The target is a bacterial 4-oxalocrotonate tautomerase domain-containing protein.

Target sequence: MPILDIEVVTRPGERLADGLAPALADALGEAFGAAPGRLWVRLRELPAERYAENGAGDERFHPVFVTVGEGTPPEGEALASRVARIAECVARITGRPADTVHVVLEPALRGRIAFGGKLST

Starting binder: MRSKAERRRRLERRAGEMLEELIRMIENGASKEEKEKFAAKYPEFAAGGIALAAVYLKKRKEDPEKYSLDYIREEAVFYANNYLDYIEEYERQ

Predicted starting complex, target first:
Amino acid sequence: MPILDIEVVTRPGERLADGLAPALADALGEAFGAAPGRLWVRLRELPAERYAENGAGDERFHPVFVTVGEGTPPEGEALASRVARIAECVARITGRPADTVHVVLEPALRGRIAFGGKLST
Amino acid sequence: MRSKAERRRRLERRAGEMLEELIRMIENGASKEEKEKFAAKYPEFAAGGIALAAVYLKKRKEDPEKYSLDYIREEAVFYANNYLDYIEEYERQ
């Protein structure tokens, strides 16, 4: 079961719409082929004042970071394809340029994540 | 666009039109081609604003007082304002 943590760097005074999280969850669920309730999204805002890149002369960066955890992630080209689909989907729903969407993959979570106190196997 | 107030009024009208069409498309079912034409008709809402409206329409079935059509229109306008501000700023860089 995929669990995605999505962090959007916001411009001054920008707030994300309340419906954005469920819109992301539904779109990503379709992209993963997940049954209802089998893909979870956490959505967070990061004010631009709290985001920086080393050596930048212009601090106008508003990327989107996506951290993906799943029990048994795909490998090789299937993983690359999944990453591309995630980035496209998140860019499309957030309205952010695709080249500003960055995906970080957690190691496989099978045996290392518990649901309601029950360790996955 | 000459002012933010004029943009807001235009977005409010456009969001109303978009939402009416979206409701009909959901009720009747829409082909992939019909969905693409619809998205192209309302570029100021992007795919994200349309997806947001669709989510709210689903929630409206269970809580119509909270998810009134006026509320959904206002949320779509909110998304579109942020999106358009972002694009204008991004393109100036």

Every structure and binding outcome here is computed, not measured.

The first step is Y83G, in the binder's fourth helix, where the tyrosine rests against the target's G95. The variant is predicted to bind much more weakly, so the starting design remains the reference, the design to beat. Glycine makes no lasting contact, and new packing by the binder's Y79 and Y90 does not compensate. Losing the ring probably uncovers the target's loop, and glycine may also loosen the helix.

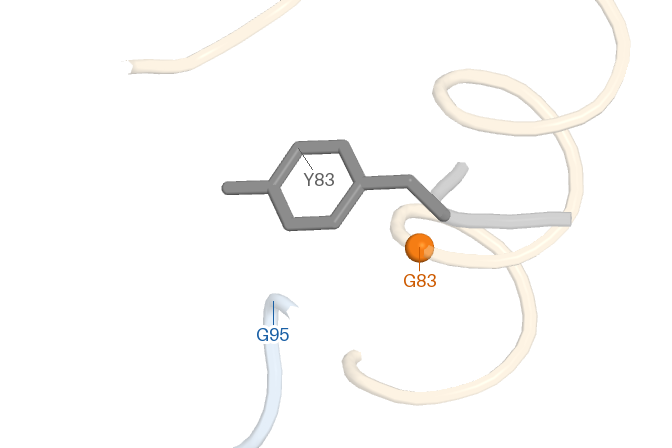
Y83G beside the target's G95, with the old side chain in gray, the new one in orange and target residues in blue. Throughout, dashed lines are the polar contacts of just the one model drawn; only those that persist from model to model count as bonds in the text.

One turn along, Y86R replaces a tyrosine lying against the target's R11, H62, R96 and P97. This substitution is expected to hurt and is dropped. Arginine forms a salt bridge with the target's E14 and hydrogen bonds to the backbone of T94 and G95, but of the four original partners it keeps only R96, a fellow positive charge. Repulsion and lost aromatic packing likely outweigh the new bonds.

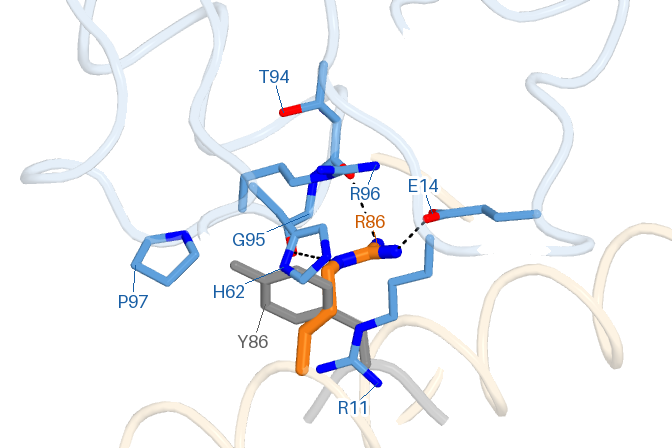
Y86R with the target's R11, E14, H62, R96 and P97.

In the binder's third helix, V55L enlarges a side chain that touches the target's helical P22 and A23. The prediction is essentially unchanged, and valine stays. Leucine meets the same two residues, while the binder's L52 loses touch with the target's A17. The extra carbon seems to find nothing more to cover.

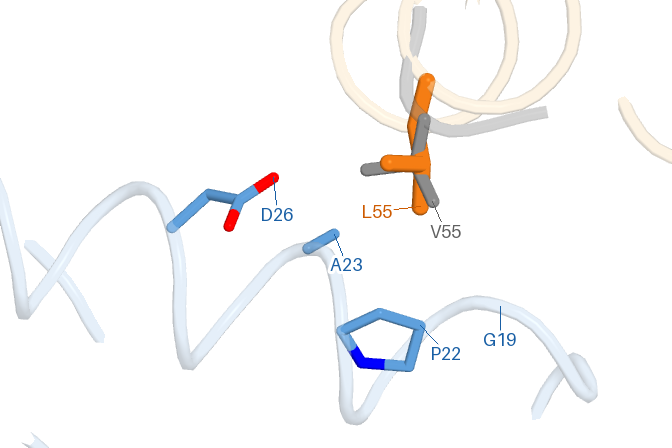
V55L near the target's P22 and A23.

G48N adds a side chain where the binder's third helix makes a backbone-to-backbone hydrogen bond with the target's R92. It comes out far behind in the prediction and is discarded. The binder no longer has a reliable modelled placement, so there are no new contacts to read. The two backbones may approach too closely to admit a side chain.

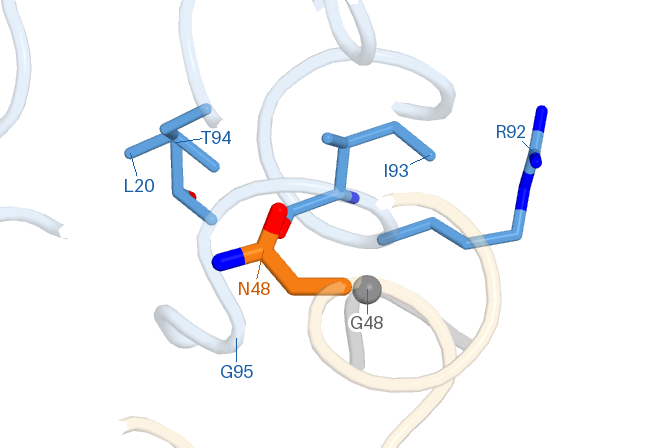
G48N laid onto the earlier design's pose, near the target's R92, I93, T94 and G95.

E89D shortens an acid in the fourth helix that forms a salt bridge with the target's R11. Predicted binding holds level, and the reference keeps glutamate. Aspartate pairs with the target's R60 instead, and the binder's Y86 loses its packing against R11. One arginine partner appears about as useful as the other.

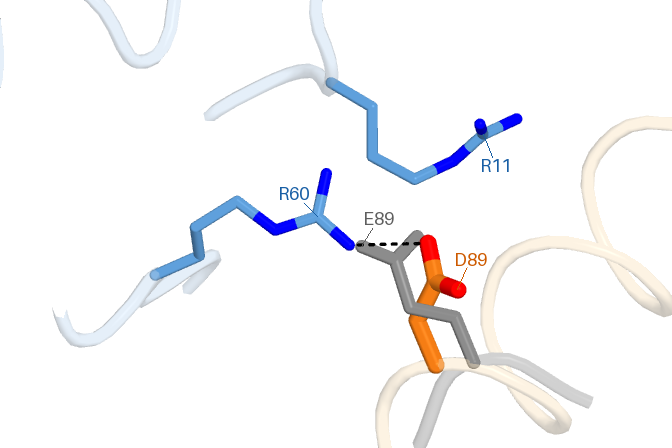
E89D with the target's R11 and R60.

At the binder's C-terminal tip, Q93F replaces a glutamine that leans on the target's R60. The result is a poorer predicted binder and is set aside. Phenylalanine gives up R60 and only grazes the target's E59, which probably leaves a greasy ring exposed in charged surroundings.

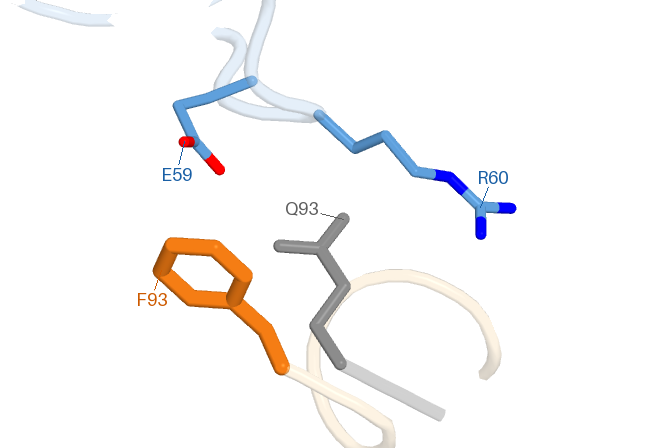
Q93F near the target's E59 and R60.

Y79F removes the hydroxyl from a fourth-helix tyrosine that hydrogen bonds to the backbone of the target's I93 and G95. This design is predicted to bind more tightly and becomes the reference. The ring now lies against the target's I93, T94 and G95. Elsewhere, the binder's L52 reaches the target's L20, and its N82 and Y86 gain hydrogen bonds to E14 and the R11 backbone, though its F78 and N82 give up contacts around R15. A modelled hydrogen bond is not always worth keeping: burying a hydroxyl means stripping off its water, and a plain ring may sit more comfortably here.

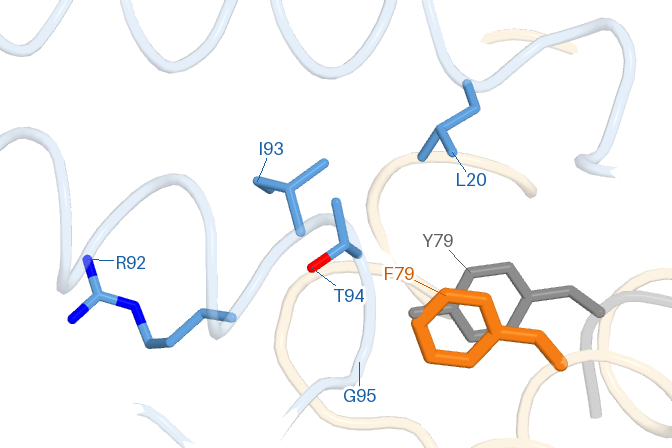
Y79F with the target's I93, T94 and G95.

V55L returns on this new background, where the valine still touches the target's P22 and A23. Again the prediction hardly moves, and the substitution is not kept. Leucine shifts to the target's G19 and P22, and the binder's L52 loses L20. The larger side chain seems to trade contacts rather than add them.

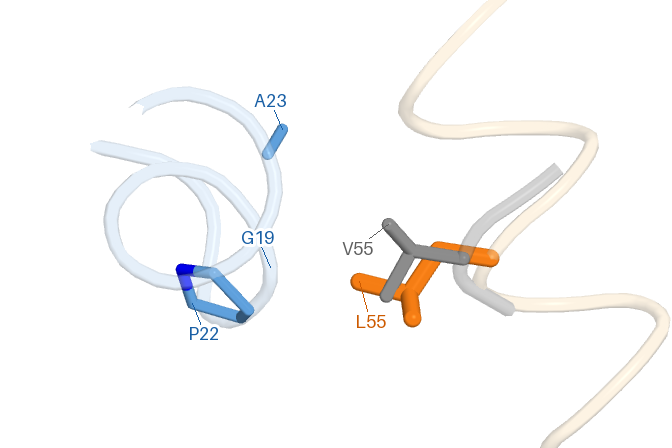
V55L near the target's G19, P22 and A23.

N82Q lengthens a fourth-helix amide that hydrogen bonds to the target's R11 and E14. It ties with the reference in the prediction, so asparagine remains. Glutamine rests against E14 and bonds to the target's R15 backbone. The binder's E75 gains a salt bridge with R15 while its D85 loses one with R11, part of a reshuffle whose gains and losses plausibly cancel.

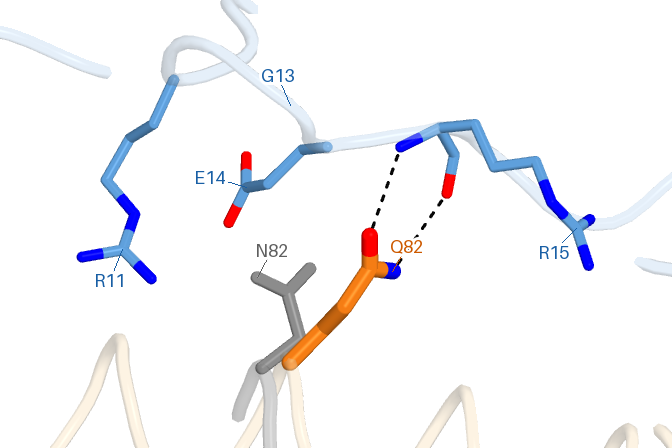
N82Q among the target's R11, E14 and R15.

F78M, also in the fourth helix, swaps out a ring that by now only brushes the target's R15. The substitution is expected to help, and it joins Y79F in the reference. Yet methionine holds no consistent contact with the target, and the binder's N82 loses its hydrogen bond to E14. The contacts do not explain this gain.

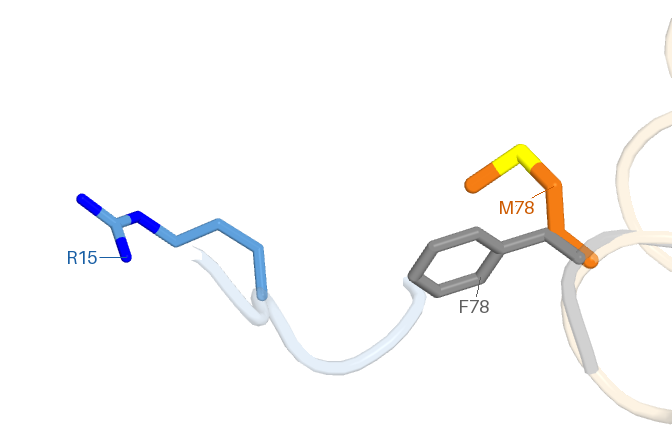
F78M beside the target's R15.

Y83E puts an acid in place of the tyrosine covering the target's G95. The variant comes out behind in the prediction, and tyrosine is retained. Glutamate still touches G95, but the binder's Y86 loses its bond to the target's R11 backbone and its I87 leaves P97. Together with Y83G, this suggests that contact alone is not enough, and that a broad ring suits this spot.

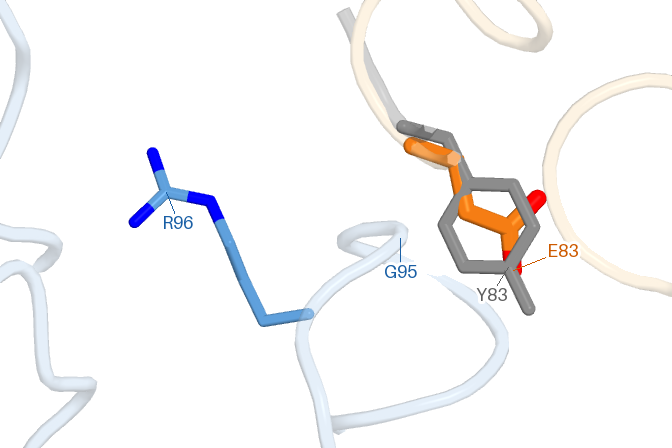
Y83E with the target's G95 and R96.

In the third helix, K59Y replaces a lysine that has no regular partner on the target at this stage. Predicted binding is neither stronger nor weaker, and lysine stays. The tyrosine just skims the target's P22, so the position is probably too peripheral for a ring to matter.

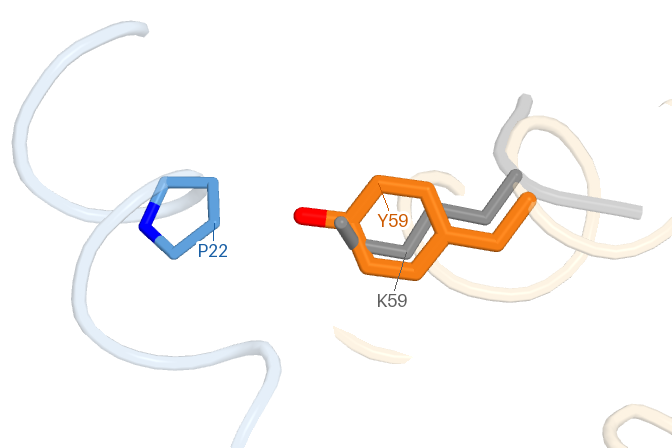
K59Y near the target's P22.

Y71R brings a positive charge to a fourth-helix position whose tyrosine lightly touches the target's D18. The prediction calls it a draw, leaving the reference as it is. Arginine does form a salt bridge with D18, and the binder's Y56 gains a hydrogen bond to the same residue. Water competes well for exposed charges, which may be why these bonds bring no benefit.

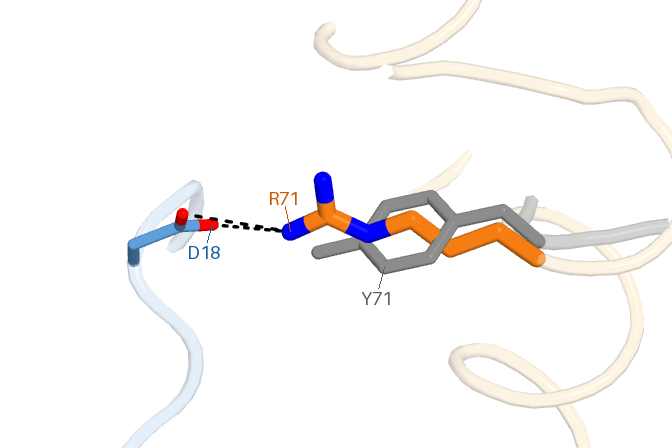
Y71R beside the target's D18.

Y56L changes a third-helix tyrosine that sits on the target's G19 and hydrogen bonds to the backbone of D18 and G19. This is a better predicted binder, and it takes over as the reference. Leucine nestles against both residues. The binder's Y71 now packs against D18 and hydrogen bonds to it, and its E75 forms a salt bridge with the target's R15, although F79 and I87 on the binder lose some packing. The smaller side chain may let this target loop settle closer to the fourth helix.

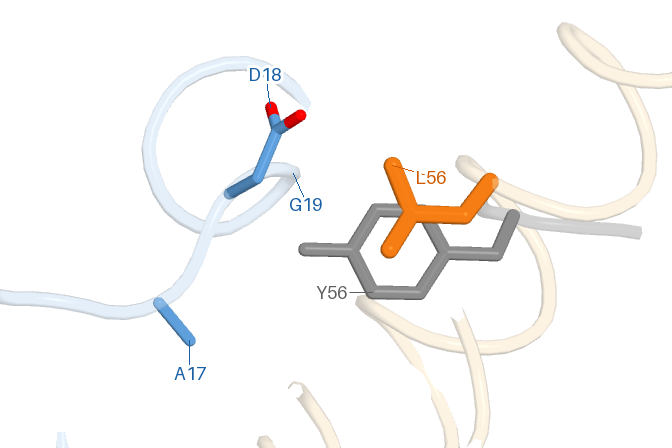
Y56L with the target's A17, D18 and G19.

G48P places proline at the glycine whose backbone bonds to the target's R92. Binding is predicted to be far weaker, and glycine stays. As with asparagine, no trustworthy placement emerges. Proline lacks a backbone NH and can distort a helix, but the simplest reading of both variants is that there is little room for a side chain.

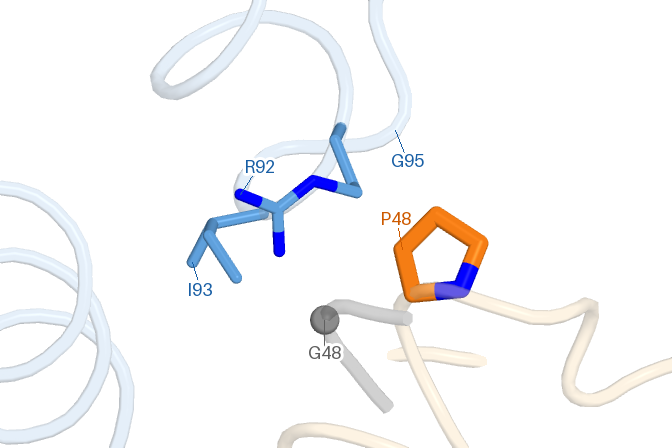
G48P near the target's R92, I93 and G95.

M78E substitutes an acid for the methionine, which in the current reference lies against the target's R15 and A17. It is expected to hurt and is not adopted. Glutamate finds no stable partner despite the nearby arginine, and the binder's L56 and Y71 lose contacts with the target's D18–G19 stretch. Since methionine beats both phenylalanine and glutamate in the predictions, a flexible, nonpolar side chain seems to fit best.

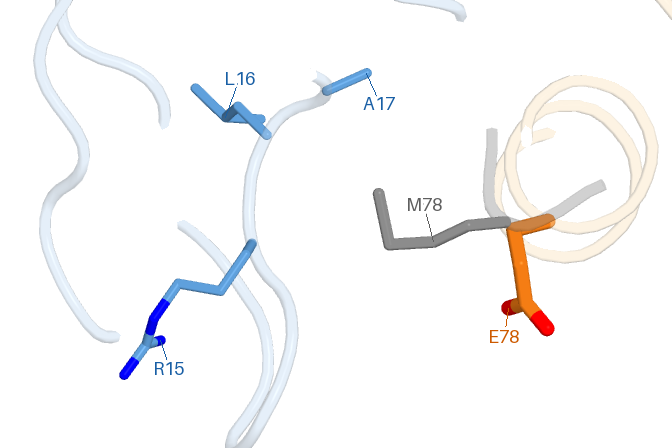
M78E near the target's R15, L16 and A17.

N82K replaces the asparagine, now hydrogen bonded to the target's R11 and touching E14. The variant falls far behind in the prediction and is rejected. Lysine touches E14 and bonds to the R15 backbone, while the binder's L56 and Y71 again lose contacts around the target's D18. Glutamine made the same two contacts without penalty, so the likely trouble is a positive charge near the target's R11 and R15.

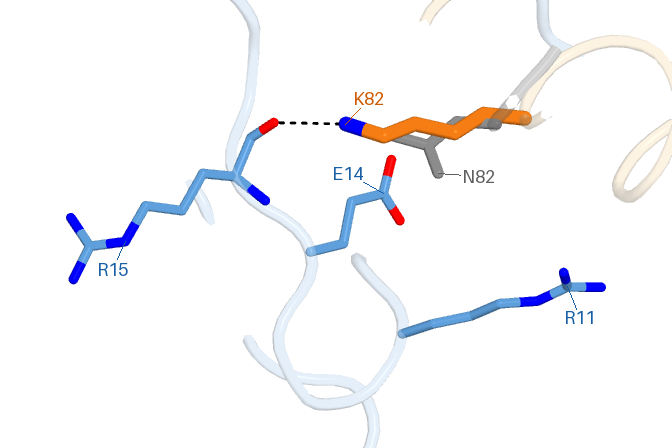
N82K among the target's R11, E14 and R15.

The best design overall carries Y79F, F78M and Y56L. It is predicted to bind much more tightly than the start, with a confidently modelled interface.

Final binder: MRSKAERRRRLERRAGEMLEELIRMIENGASKEEKEKFAAKYPEFAAGGIALAAVLLKKRKEDPEKYSLDYIREEAVMFANNYLDYIEEYERQ

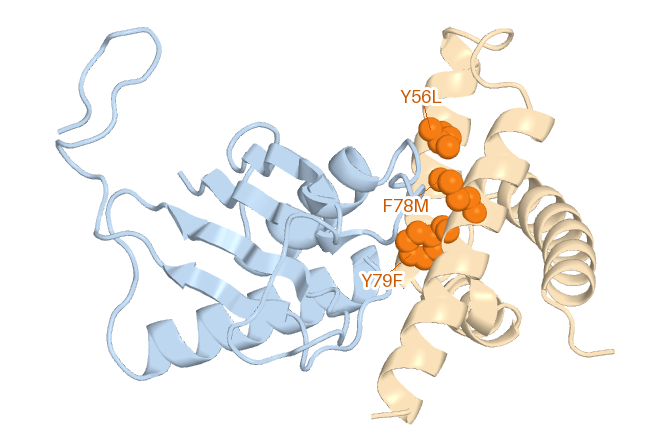
The final complex, with the target in pale blue, the binder in pale orange and side chains that differ from the start as orange spheres.

The predictions favor a binder that lays its third and fourth helices across the target's R11–A23 and R92–D99 stretches. On the third helix, they favor glycine at 48, close against the target's R92, leucine at 56 over D18 and G19, and either valine or leucine at 55 by P22. On the fourth, they favor methionine at 78 beside the target's R15 and A17, phenylalanine at 79 against T94, a neutral amide at 82 near R11 and E14, and tyrosines at 83 and 86 to cover G95 and the R11, H62 and R96 cluster. The binder's acidic E75 and D85 pair with the target's R15 and R11, though neither was varied.

The predictions disfavor asparagine or proline at binder position 48, positive charge at 82 or 86, glutamate at 78 or 83, glycine at 83 and phenylalanine at 93. Positions 59, 71 and 89 tolerate the substitutions tried. Overall, well-fitting, uncharged side chains appear to matter more here than extra hydrogen bonds or salt bridges.